Q: The target is a bacterial transcriptional regulator: MADKKIVDEIHKIANRRGNGQLRREIWADQYGVVTRYNLAYINHRLSQGDNGRVIGYDNAHGFHHRHYLGGIEAVDFISFEQIEDCFQKDWTSLRRN
The starting binder is a nanobody: EVKLVESGGGLVQPGGSLRLSCAASGFTFSSWDMGWYRQTPGKQRDLVADIDSFGGTNYGDSVKGRFTISRDNTKNTVYLQMNSLKPEDTAVYYCARLTFFFSRTYNYWGQGTQVTVSS

Computed backbone of the complex, before any changes:
């Protein structure tokens, strides 16, 4: 296997930012090109299902898809940069007063 | 494409002030944390300041009380106001789009702007 997991991190979200945690897993080939990813925002206060996954983006099972409040949809892949931006926008927009 | 363009560097006397700007494009600016780092030759980039998407700020110990980071989400710009400048502040200053994670491998960086503090 040429792929190597280069990022595997969990970041807890402060109360003032909405609580929960972010998970980031990234795999790359020998040239540094991202081949697999899993981005997740987990918050059990906002989601009853999917082990608390509120927002997710991953390319498991051969296609790129978005997890949103228990739903799953395919997404068009343009670049990993755009996937990261979509993920960031999705979870930061869920903050509520 | 993520782009970060720094400006505002230059030569200044000790005790002087400079204001750095970083114009951002290619991403949803208001959703991302931003930061300023600096680097002298032969050394790693050091944190100067960061500002999160919710307005929280953090500063390196050597600049607390002298430097202020701010952002304007309507202009997609992050600023660094640098007051009471010292010769040890001489460095190339880099703007960064930051992740929330400890690994900074996928941060995006500008090309840098030189700040020189000398009499």
């Amino acid at each position: 296997m040429a792929d190597k997991k280069i990022v595997d991190e969990i970041h807890k979200i402060a109360n003032r930012r909405g609580n929960g945690q972010l998970r980031r897993e990234i795999w790359a080939d020998q040239y540094g090109v991202v081949t697999r990813y899993n981005l997740a925002y987990i918050n059990h206060r906002l989601s009853q299902g999917d082990n608390g996954r509120v927002i997710g983006y991953d390319n498991a099972h051969g296609f790129h898809h978005r997890h949103y409040l228990g739903g799953i949809e395919a997404v068009d892949f343009i670049s990993f940069e755009q996937i990261e931006d979509c993920f960031q926008k999705d979870w930061t927009s869920l903050r509520r007063n | 494409e993520v782009k970060l363009v720094e400006s505002g560097g230059g030569l200044v006397q000790p005790g002087g002030s400079l204001r750095l700007s970083c114009a951002a494009s290619g991403f949803t600016f208001s959703s991302w944390d931003m930061g300023w780092y600096r680097q002298t030759p032969g050394k790693q980039r050091d944190l100067v300041a960061d500002i999160d998407s919710f307005g929280g700020t953090n500063y390196g110990d050597s600049v607390k009380g002298r430097f202020t980071i701010s952002r304007d989400n309507t202009k997609n710009t992050v600023y660094l106001q640098m007051n009471s400048l010292k010769p040890e502040d001489t460095a190339v200053y880099y703007c960064a789009r930051l992740t929330f994670f400890f690994s900074r491998t996928y941060n995006y960086w500008g090309q840098g702007t030189q700040v020189t503090v000398s009499s």
Where do they meet?

A: Every structure and binding outcome here is a computational prediction, with no assay behind it. Numbering runs sequentially along each chain, without an antibody scheme. The binder's CDR1 lies against a helical stretch bearing target E84, D85, Q88, K89 and T92. CDR2 faces target arginines R16, R17 and R95. CDR3 covers the target's strands, making backbone hydrogen bonds to E9 and H11. Each binder mutant is compared with the parent, the best design so far.

Q: F54→T: keep or toss, binding-wise?

A: Either; predicted binding is about the same, so the parent stays. In CDR2, F54 rests against target R17 and R95, whereas threonine only grazes R16 and R95. The ring's packing seems to contribute little.

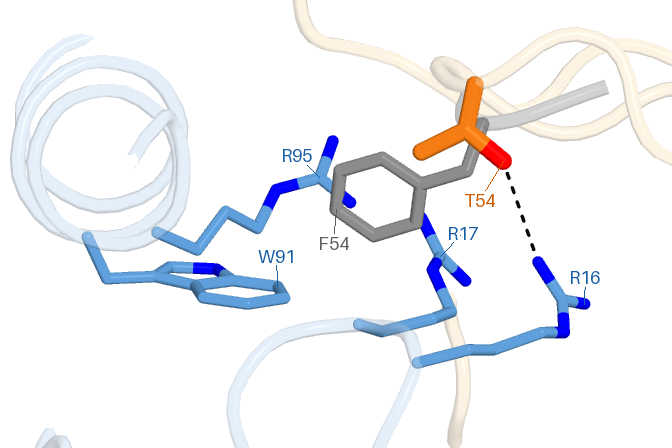
F54→T, with the old side chain in gray, the new one in orange, and target R16, R17, W91 and R95 in blue. Each close-up shows one of several predicted models, with close polar atoms joined by dashes; the text counts only contacts that most of the models share.

Q: Does F54→Y make the binder bind the target better?

A: No, modelled binding hardly changes, and F54 remains. Tyrosine keeps the contact with target R95 but loses R17, and its hydroxyl finds no hydrogen bond to the target.

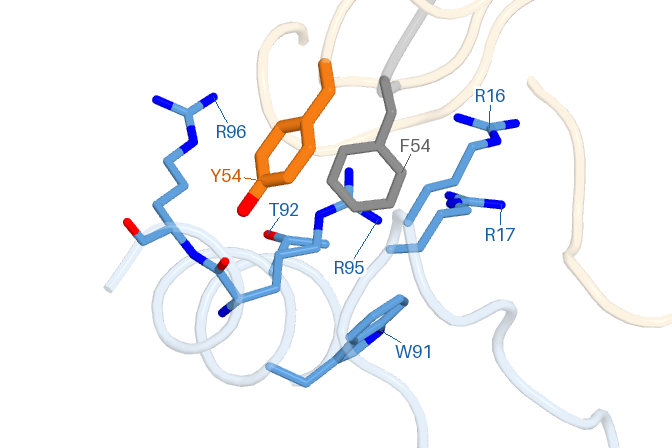
F54→Y beside target R16, R17 and R95.

Q: Which direction does affinity move with S31→D?

A: Sharply downward in the prediction, so it is dropped. In CDR1, S31 packs against target Q88, forms a backbone hydrogen bond with it and hydrogen-bonds to target T92. The mutant cannot be placed reliably. Its negative charge may be unwelcome near target D85, but that is an inference.

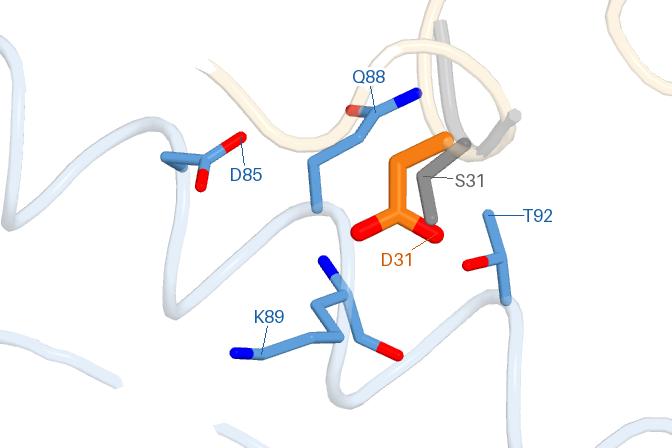
S31→D laid onto the parent's pose, with target D85, Q88, K89 and T92.

Q: S103→H: keep or toss?

A: Either; computed binding is essentially unaffected, and the parent stands. This CDR3 position trades a backbone hydrogen bond to target E9 for packing against it. Binder F101 loses target L22 and R24 while binder F100 picks up R24, so the changes may roughly cancel.

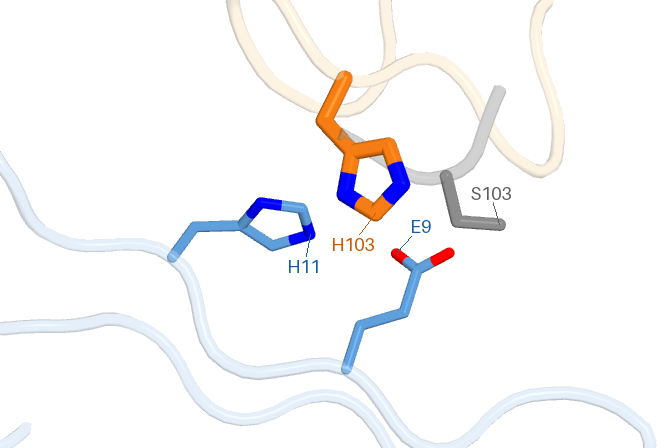
S103→H near target E9 and H11, with the parent laid onto the new pose.

Q: Does S31→K/F54→L/T99→S/Y106→Q improve binding?

A: No, it is predicted to bind worse, and none of it is kept. Binder K31 retains the backbone bond to target Q88, but packs against K89 instead and loses the T92 bond. Binder L54 holds target R95 but not R17. In CDR3, position 99 skims target R24 either way, while Q106 hydrogen-bonds to R24 and gives up tyrosine's packing against target I6, V7 and I26. Binder D52 gains a salt bridge to target R17. No single mutation can be blamed.

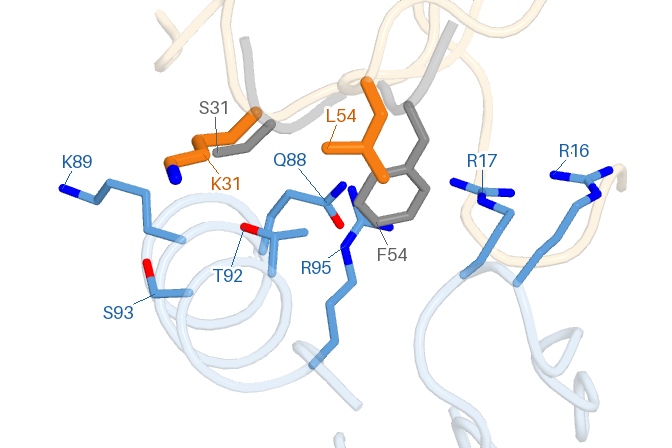
S31→K/F54→L among target R17, Q88, K89, T92 and R95.

Q: Which way does affinity go with F27→L/S31→T/F54→H/F100→D?

A: Predicted affinity falls steeply, so the parent stays. No trustworthy pose emerges to show the new contacts. In the parent, F27 brushes target D85, and S31 and F54 sit against the helices. CDR3's F100 nestles against target H11, L22 and W91. Putting a charge on that largely nonpolar patch could be costly, though this mutant does not isolate it.

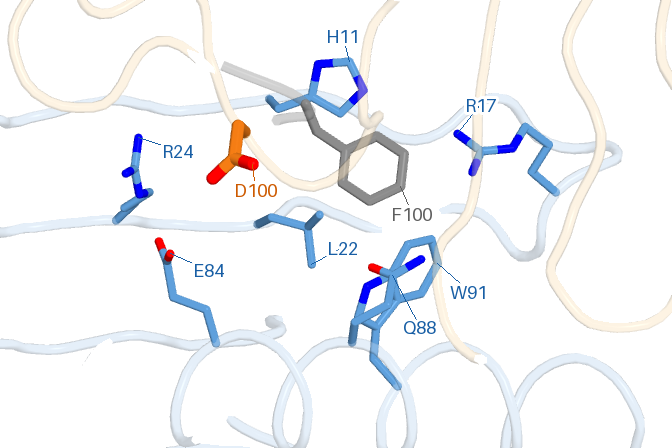
F100→D with target H11, R17, L22 and W91.

Q: S31→V: keep or toss?

A: Keep; predicted binding improves, making this the new parent. Valine loses the hydrogen bond to target T92 but preserves the Q88 contacts and adds packing against K89. A small hydrophobic group plausibly suits the carbon stems of those side chains. Elsewhere, binder V2 gains packing and a backbone bond to target E81, binder Y108 loses its hydrogen bond to E81, and binder R97 forms a salt bridge with target E84.

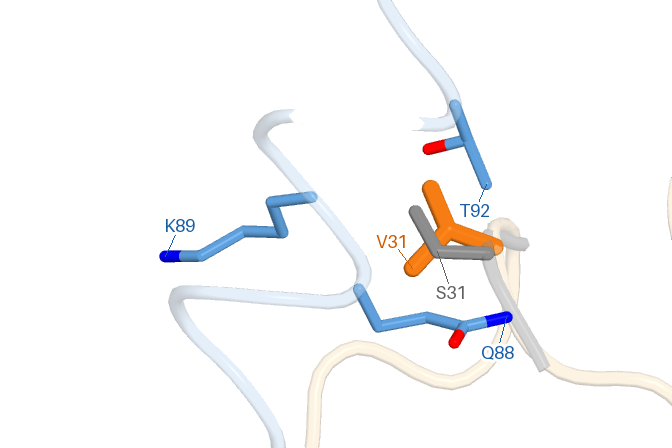
S31→V against target Q88, K89 and T92.

Q: Does Y108→H make it bind better?

A: No, expected binding stays about level, and Y108 is retained. This CDR3 tyrosine leans on target E81 and now hydrogen-bonds to E84. Histidine scarcely reaches either, and binder V2 stops packing against E81. The contacts do not explain why these losses cost so little.

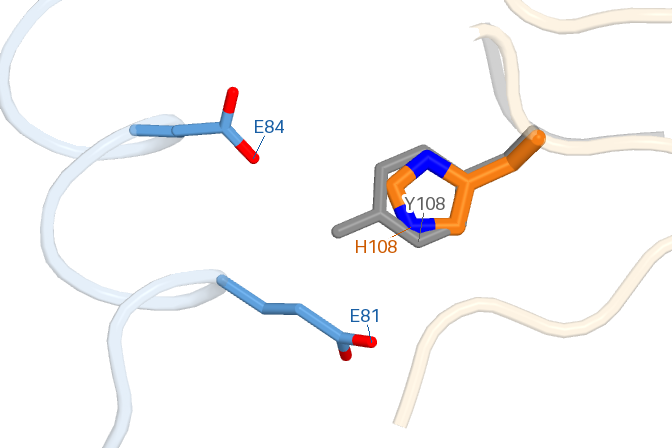
Y108→H near target E81 and E84.

Q: Where does affinity move with D33→R/S53→M/F100→P/Y106→L?

A: Downward, as modelled, so the set is discarded. In CDR1, D33's salt bridge to target R17 disappears, and the arginine finds no stable partner. In CDR2, M53 swaps a hydrogen bond to target R95 for packing against T92, and binder D52 loses its bridge to target R16. Binder P100 keeps only target L22, while binder L106 touches target I6 and I26 instead of I6 and V7. Charge repulsion and lost packing are both plausible causes.

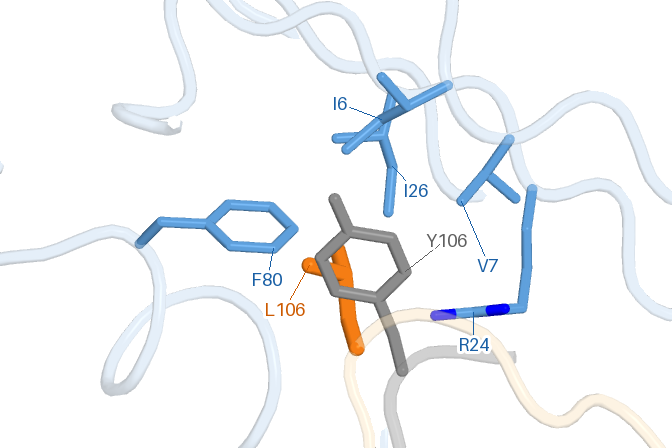
Y106→L with target I6, V7, R24 and I26.

Q: R97→K: keep or toss?

A: Toss; computed binding worsens. At the base of CDR3, R97 pairs with target E84, whereas lysine makes no lasting contact. Binder V2 also loses its backbone bond to target E81, although binder Y108 regains a hydrogen bond there. Since the charge is unchanged, arginine's reach or shape probably matters.

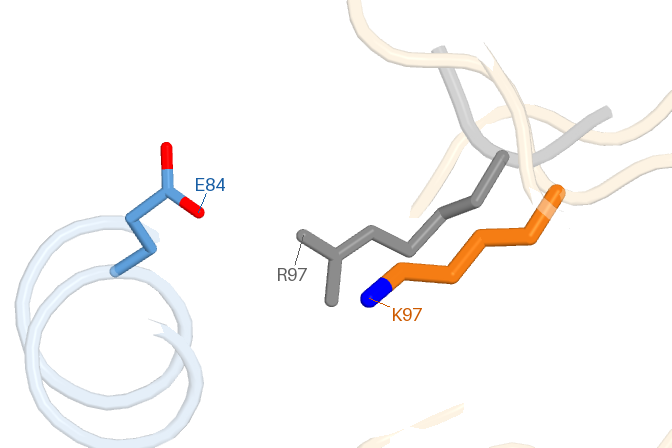
R97→K near target E84.

Q: Does F27→R help binding?

A: No, it is predicted to bind far worse and is dropped. This CDR1 phenylalanine only brushes target D85, and the mutant has no dependable pose, so contacts cannot explain the loss. The ring may support the loop's own shape.

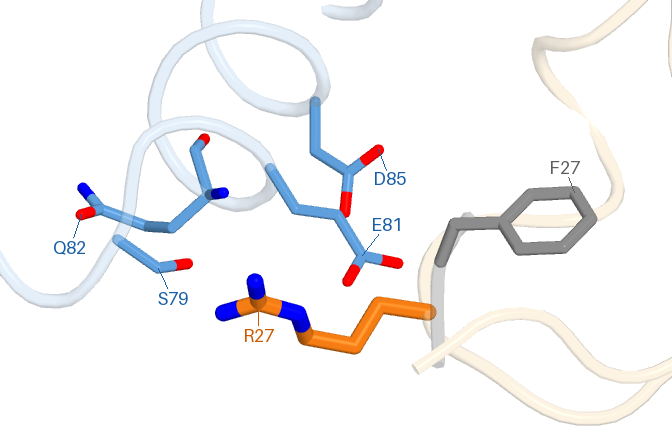
F27→R with target S79, E81, Q82 and D85.

Q: Which direction does affinity take with Y106→Q alone?

A: Nowhere much in the prediction, so the parent stays. Packing against target I6 and V7 gives way to glancing contacts with V7, R24 and I26, and binder V2 loses its packing against target E81. The tyrosine ring appears dispensable in this parent.

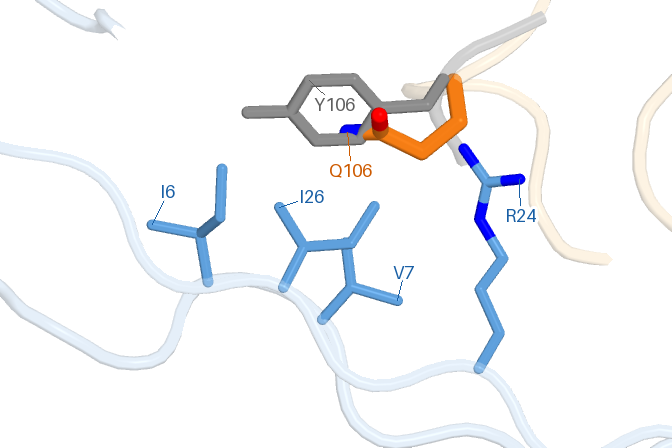
Y106→Q beside target I6, V7, R24 and I26.

Q: And Y106→L alone: keep or toss?

A: Either; modelled binding is about the same, and Y106 carries on. Leucine holds no steady contact with the target, which again suggests that the packing against I6 and V7 adds little.

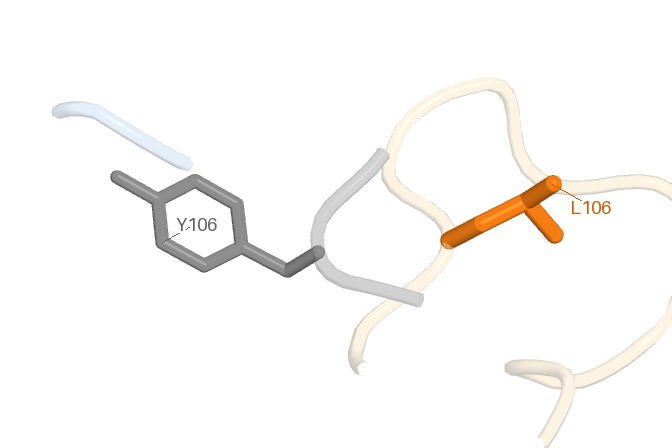
Y106→L with the parent laid onto the new pose and no target residue close enough to draw.

Q: Does S53→D make it bind better?

A: Yes, predicted binding goes up, and this becomes the parent. The CDR2 serine's hydrogen bond to target R95 is replaced by salt bridges to both R17 and R95. A negative charge between two arginines likely outweighs the packing lost between binder V31 and target K89, and between binder Y106 and target V7.

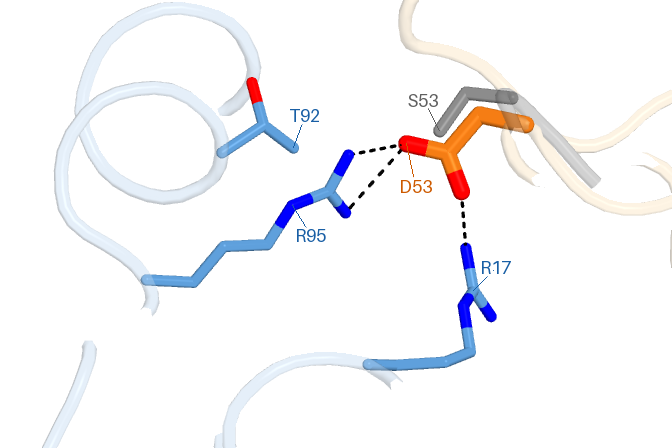
S53→D with target R17, T92 and R95.

Q: Which way does affinity move with T105→D?

A: Computed affinity stays put, as does the parent. In CDR3, T105 lightly touches target I6, V7, E9 and R24, while aspartate settles on none of them. Binder S103 gains a backbone bond to target E9, binder Y106 trades target V34 for V7, and binder T99 loses target R24. These shifts may balance out.

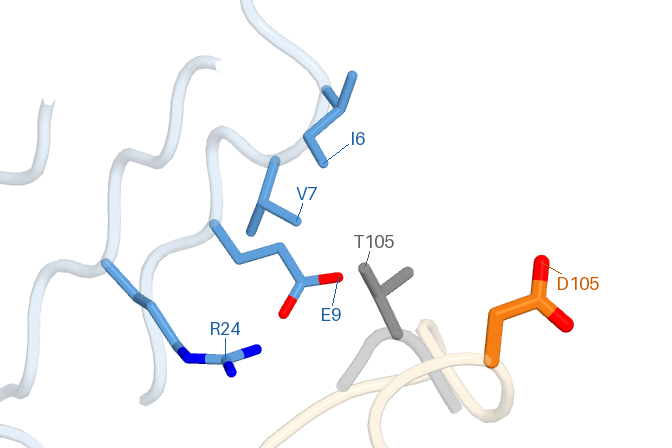
T105→D near target I6, V7, E9 and R24.

Q: G56→W/F100→Q/F102→T/T105→K: keep or toss?

A: Keep; binding is predicted to improve, and the whole set carries forward. In CDR2, W56 lies against target R16, which glycine hardly reached; aromatic rings often pair well with arginine. In CDR3, Q100 retains target H11, L22 and W91, loses I13, and turns packing against R17 into a hydrogen bond. Binder T102 skims target E9, where phenylalanine had no steady contact. Binder K105 packs against target V7 and makes a backbone bond to R24. Among other shifts, binder F101 gains target R23. The credit cannot be divided among the mutations.

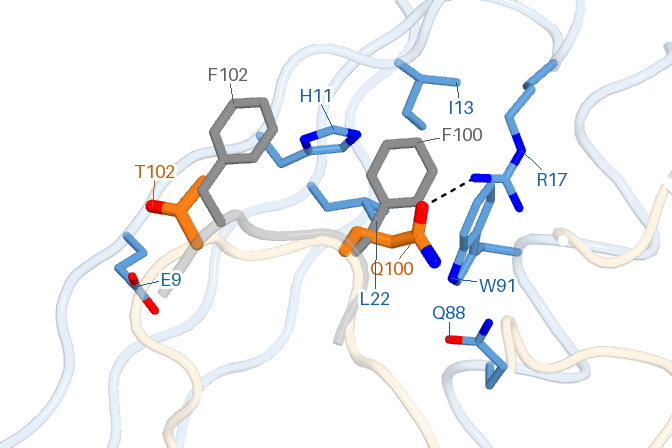
F100→Q/F102→T with target E9, H11, R17, L22 and W91.

Q: Which design is best overall?

A: The one carrying S31→V/S53→D/G56→W/F100→Q/F102→T/T105→K. It is predicted to bind far better than the start, with a confidently modelled interface. Its sequence is: EVKLVESGGGLVQPGGSLRLSCAASGFTFSVWDMGWYRQTPGKQRDLVADIDDFGWTNYGDSVKGRFTISRDNTKNTVYLQMNSLKPEDTAVYYCARLTQFTSRKYNYWGQGTQVTVSS

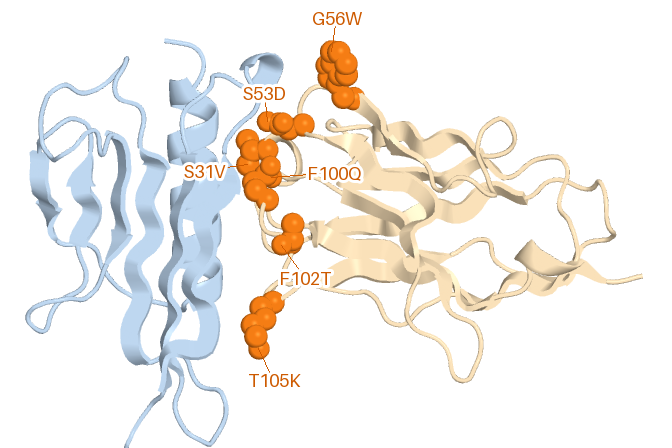
The final complex, with the target in pale blue, the binder in pale orange and the mutated side chains as orange spheres.

Q: So what does this target want from a binder?

A: The predictions favor acidic side chains at binder 33, 52 and 53, facing target R16, R17 and R95, and a small hydrophobic one at 31, against target Q88, K89 and T92. Single mutants support the choices at 31 and 53. Binder T28 and W32 hold target D85. Along the strands, binder 100, 103 and 105 make backbone bonds while F101 supplies aromatic packing. Binder W56, Q100, T102 and K105 are supported only as a group.

Binder positions 54, 103, 106 and 108 tolerate the single substitutions tried. The predictions disfavor aspartate at 31, arginine at 27 and lysine at 97, although R97's salt bridge is absent from the final model. Arginine at 33 and aspartate or proline at 100 are also suspect, but they appear only alongside other mutations.